The target was the antitoxin Xre/MbcA/ParS-like toxin-binding domain-containing protein from Xanthomonadales.

Target sequence: MLADLARQARAARGELQAAQETFARRALALYETLRIVDDSLVQLATHVLGNSVIASAWFSSRNHHLNQRSPLEVLMVGDREAVVNELMRLEHGVY

Starting minibinder, 64 residues: SKELMIAFLKVAIRELEEIIKEDKEILEAMKKHNSPYAEDLEEQIKQFEEVVELLKKVLREAES

Nothing was measured experimentally; all structures and binding effects were computational predictions.

## Variant 1: M30Q

The binder with M30Q was predicted to fall far short of the starting design, which remained the reference, the best design so far. Met30, in the binder's first helix, had packed against target Glu15. The variant could not be placed reliably on the target, suggesting that a polar amide was a poor substitute for methionine's nonpolar chain.

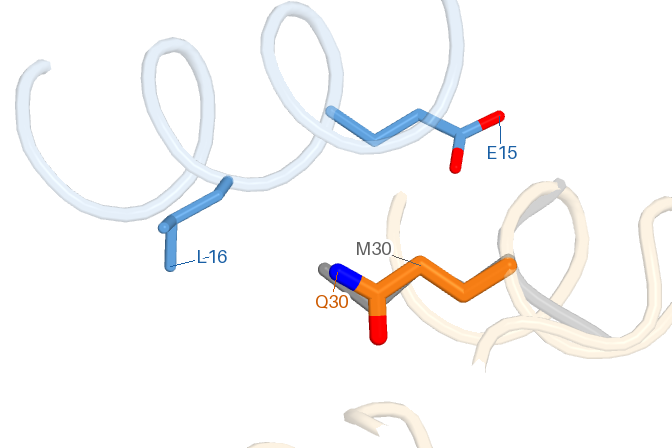
M30Q laid onto the earlier pose, with the old side chain gray, the new one orange, and target Glu15 and Leu16 blue. Only one of the repeated predictions is pictured each time, with dashes for its possible hydrogen bonds; the text goes by what most predictions agree on, which may be fewer bonds.

## Variant 2: I26H

Against the target, I26H made for a far worse predicted binder. Ile26 had rested on target Glu15, Ala18 and Ala19. Histidine kept the alanine contacts and hydrogen-bonded to Glu15, but binder His33 lost its own bond to that glutamate. The replacement apparently gave up nonpolar packing merely to relocate a hydrogen bond.

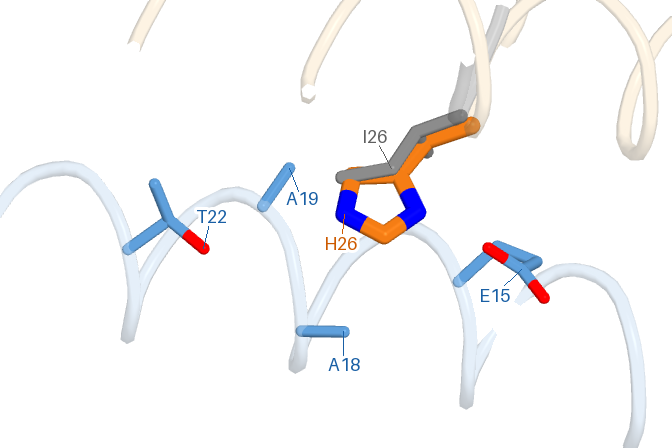
I26H with target Glu15, Ala18, Ala19 and Thr22.

## Variant 3: L9Y/M30K/S35N

With L9Y/M30K/S35N, the binder was expected to hold the target far more loosely. Leu9 had packed against target Met76 and Met30 against target Glu15, while loop residue Ser35 only grazed the surface. No dependable arrangement emerged. Losing Met30 was a plausible cause, although the replacements were not separated.

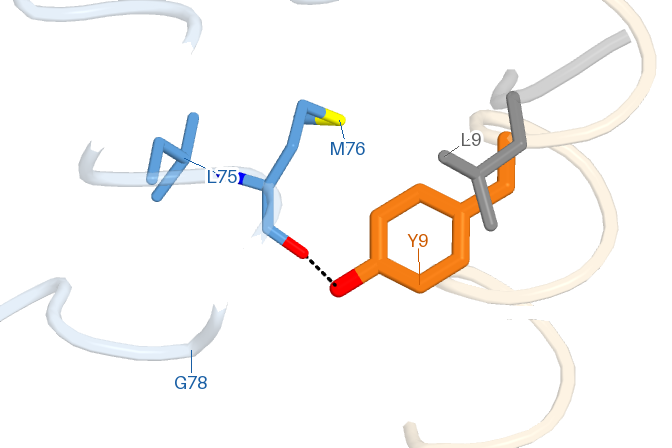
L9Y with target Leu75, Met76 and Gly78.

## Variant 4: L54W

When L54W was introduced, the modelled complex was far weaker. Leu54, in the second helix, had lain against target Glu73 and Val77. The bulky indole may not have fitted there, but the variant's placement was too uncertain to show this.

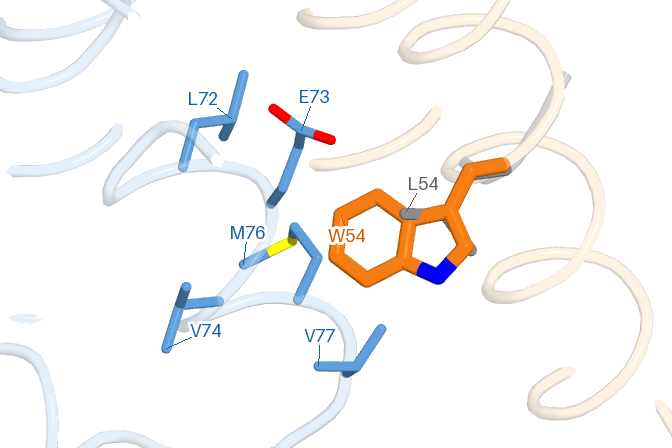
L54W laid onto the earlier pose, with target Leu72, Glu73, Val74, Met76 and Val77.

## Variant 5: L4M/Q47W/L55F

After L4M/Q47W/L55F, the complex was predicted to form far more readily, and this variant became the reference. Leu4 had only brushed target Val37, whereas Met4 packed against Ile36 and Val37. Trp47 gave up glutamine's hydrogen bond to target Arg62 but spread across Arg62, Ser70 and Glu73. Phe55 kept leucine's contact with target Met76 and added Leu72 and Glu73. Broader packing probably explained the gain, though no single replacement could be credited.

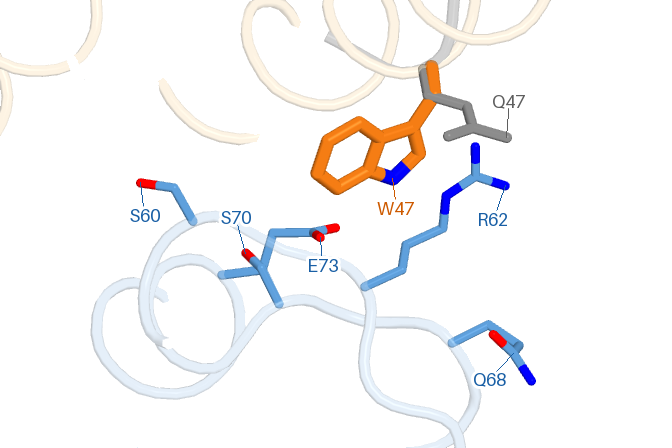
Q47W with target Ser60, Arg62, Gln68, Ser70 and Glu73.

## Variant 6: M4E/D40A/F55L

The computed binding of M4E/D40A/F55L fell far below that of the reference, and no reliable complex was obtained. Asp40 had made no lasting contact. Likelier causes were the charge introduced where Met4 had met target Ile36 and Val37, and the loss of the Phe55 ring.

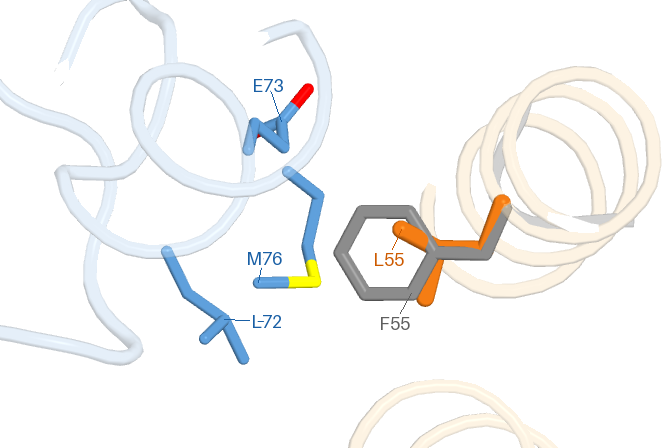
F55L laid onto the earlier pose, with target Leu72, Glu73 and Met76.

## Variant 7: K31R

The binder with K31R roughly matched the reference in predicted affinity and was not carried forward. Neither side chain steadily touched the target, and the positive charge was conserved.

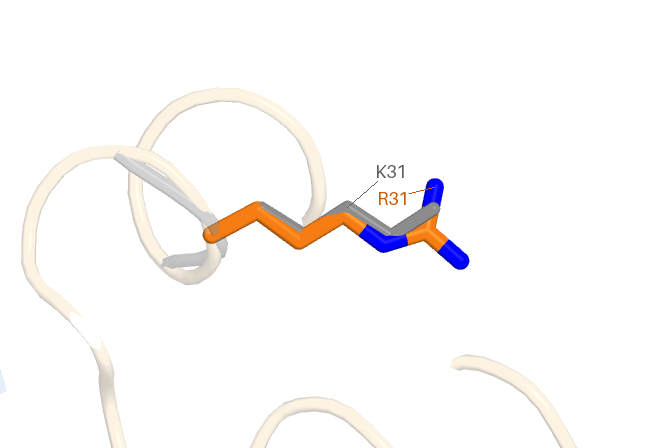
K31R, with no target residue near enough to draw.

## Variant 8: F8L/A29G/W47L

F8L/A29G/W47L made for a far worse predicted binder, with no settled position on the target. Phe8 had nestled among target Leu30, Thr33, Leu34, Val37, Leu72 and Met76, and Ala29 had touched target Glu15. Leucines probably covered less surface than Phe8 and Trp47, and glycine can destabilize a helix, so all three replacements may have contributed.

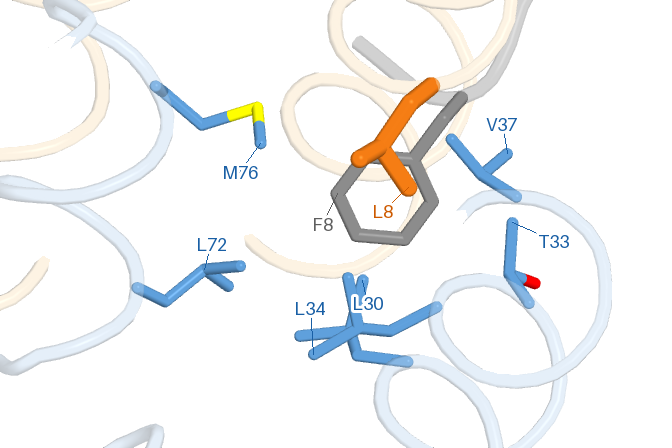
F8L with target Leu30, Thr33, Leu34, Val37, Leu72 and Met76.

## Variant 9: M5I/W47V/F55Y

Carrying M5I/W47V/F55Y, the binder was expected to bind far more loosely. Met5 had contacted target Val37 and Met76; the new contacts could not be assigned. Valine presumably could not span the patch under Trp47, while tyrosine may have pushed a hydroxyl into the packing around Phe55.

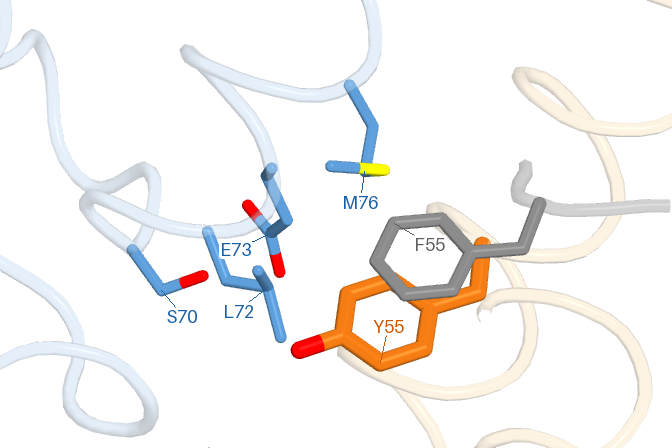
F55Y with target Ser70, Leu72, Glu73 and Met76.

## Variant 10: Y37H

When Y37H was introduced, the modelled complex was about as tight as before, and the reference kept Tyr37. Both rings lay against target Ala12 and Leu16, suggesting that the smaller one sufficed.

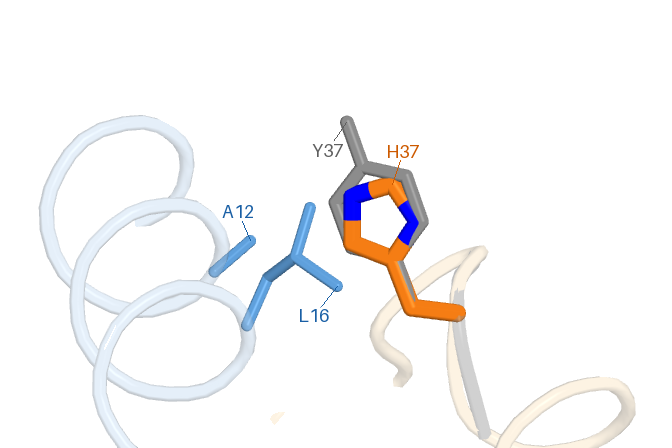
Y37H with target Ala12 and Leu16.

## Variant 11: L54A

With L54A, the complex was predicted to form less readily. Alanine lost leucine's contacts with target Glu73 and Val77, and binder His33 no longer packed against target Ala11. Together with the tryptophan result, this suggested that position 54 suited a side chain of intermediate size.

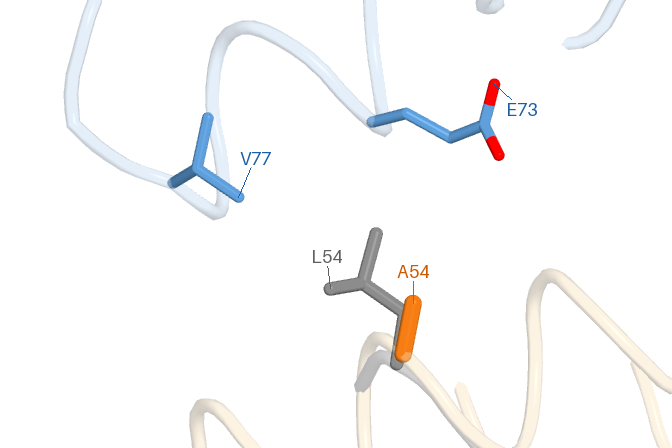
L54A with target Glu73 and Val77.

## Variant 12: D23F

In computed binding, D23F outperformed the reference and took its place. Asp23 had only skimmed target Ala19 and Thr22, whereas phenylalanine packed against both. Their methyl groups probably suited a nonpolar ring better than a carboxylate, which is costly to remove from water.

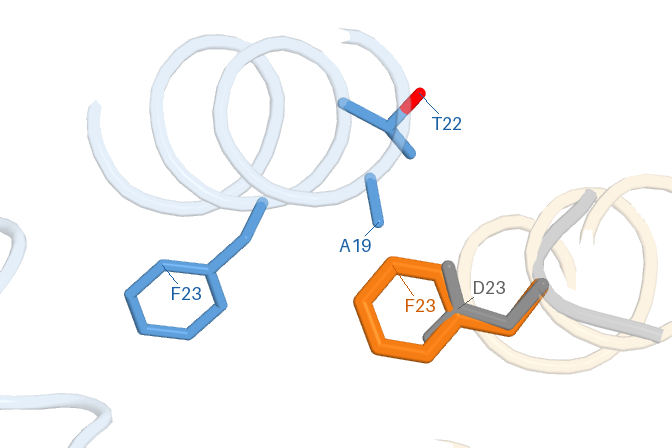
D23F with target Ala19, Thr22 and Phe23.

## Variant 13: M5D

The binder with M5D was predicted to be about equal to the reference, which was retained. Met5, by now packing only against target Val37, gave way to an aspartate that scarcely reached it. That contact apparently contributed little.

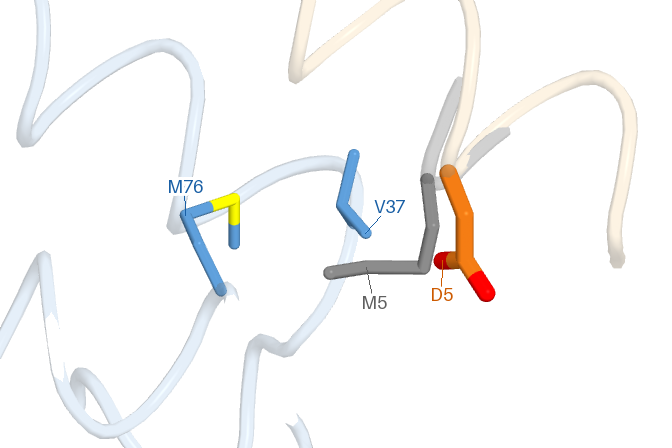
M5D with target Val37 and Met76.

## Variant 14: M5L/E22Q/M30K

M5L/E22Q/M30K made for a far worse binder in the predictions, with no trustworthy placement. Glu22 had hydrogen-bonded to target Thr22 and formed salt bridges with Arg25 and Arg26, charge pairs that neutral glutamine cannot make. Position 5 had tolerated aspartate, but Met30 was also lost, so the cost of E22Q alone remained unknown.

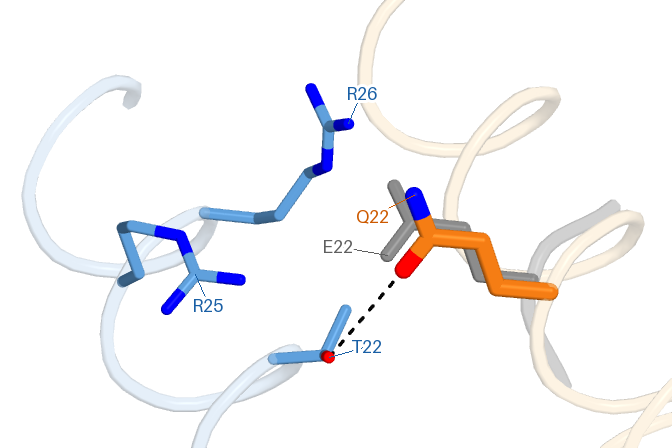
E22Q with target Thr22, Arg25 and Arg26.

## Variant 15: F23M/Q44W/F48I

When F23M/Q44W/F48I was introduced, the complex was essentially no different in predicted strength, and the reference stood. Met23 kept target Ala19 but exchanged Thr22 for target Phe23, which Ile48 touched as Phe48 had. Gln44 had grazed target Arg62; Trp44 instead lay on target Ala19, Gln20 and Phe23. Binder Ile19, Met30 and Tyr37 gained contacts with target Phe23, Leu16 and Arg13, respectively. The contacts did not explain why this extra packing brought no gain.

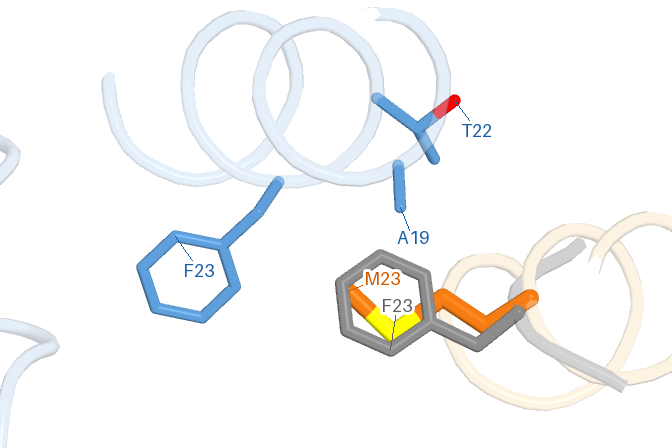
F23M with target Ala19, Thr22 and Phe23.

## Variant 16: E43Q

After E43Q, the complex was expected to form about as readily, and the replacement was not kept. Glu43 had formed a salt bridge with target Arg62, while glutamine made no persistent contact. Competition from water may have left that bridge worth little.

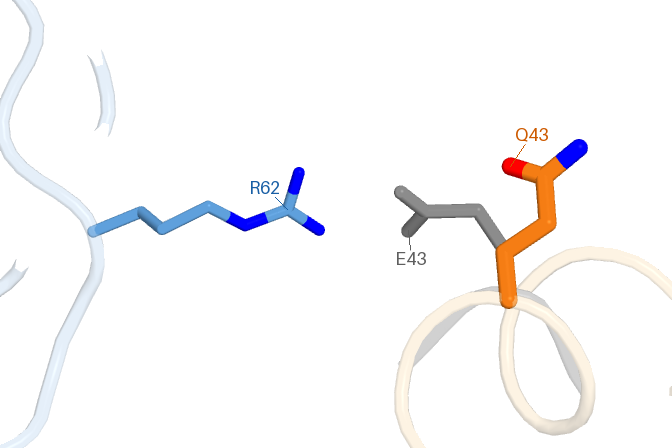
E43Q with target Arg62.

## Variant 17: M30R/P36V/E43H

In predicted binding, M30R/P36V/E43H greatly underperformed the reference. Arg30 kept methionine's packing against target Glu15 and added a salt bridge to it. However, Val36 lost proline's glancing contact with target Ala12, His43 lost the bridge to target Arg62, and binder Tyr37 left target Leu16. Since E43Q had been tolerated, the loss of Met30 or a reshaped loop seemed the likelier cause.

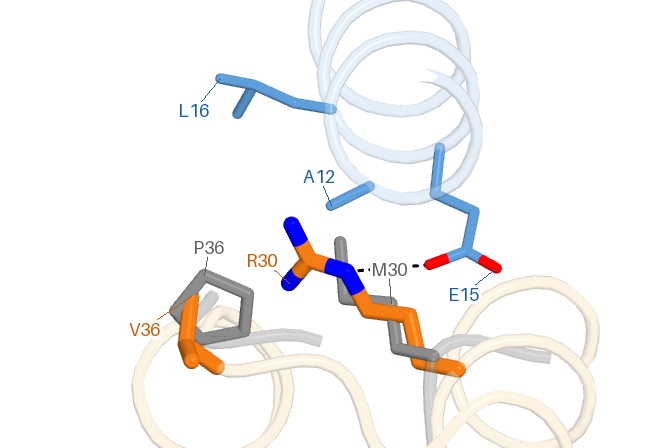
M30R and P36V with target Ala12, Glu15 and Leu16.

## The resulting design

The best design overall was variant 12, which carried L4M/D23F/Q47W/L55F and was predicted to bind far better than the start, with a confidently modelled interface.

Final sequence: SKEMMIAFLKVAIRELEEIIKEFKEILEAMKKHNSPYAEDLEEQIKWFEEVVELFKKVLREAES

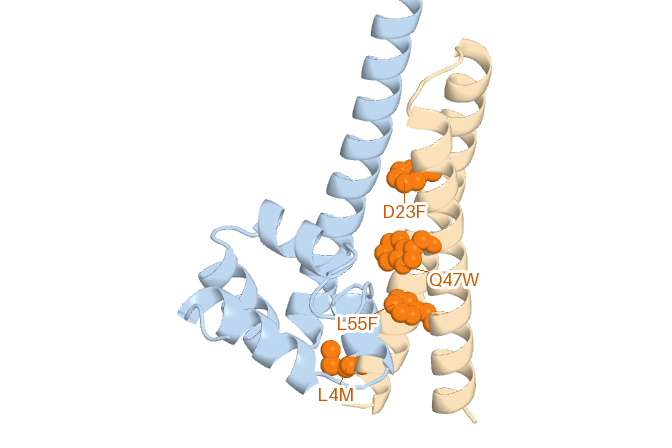
The final complex, with the target pale blue, the binder pale orange, and side chains differing from the start as orange spheres.

The predictions favored broad nonpolar packing from both binder helices. Phe23 against target Ala19 and Thr22 was the only gain isolated to one replacement. Met4 against target Ile36 and Val37, Trp47 across Arg62, Ser70 and Glu73, and Phe55 against Leu72, Glu73 and Met76 helped as a group. Single replacements supported nonpolar Ile26 and Met30 beside target Glu15, and a medium-sized Leu54 beside target Val77. Phe8 in its hydrophobic pocket and acidic Glu22 beside target Arg25 and Arg26 also appeared worth keeping, although neither was changed alone.

The predictions disfavored polar or charged residues at binder position 30, histidine at 26, very large or very small side chains at 54, and combinations that removed the rings at 8, 47 or 55. Positions 5, 31, 37 and 43 tolerated the single replacements tried. New hydrogen bonds or salt bridges to target Glu15 appeared only in variants with weaker predicted binding, so the models favored keeping the nonpolar side chains around it.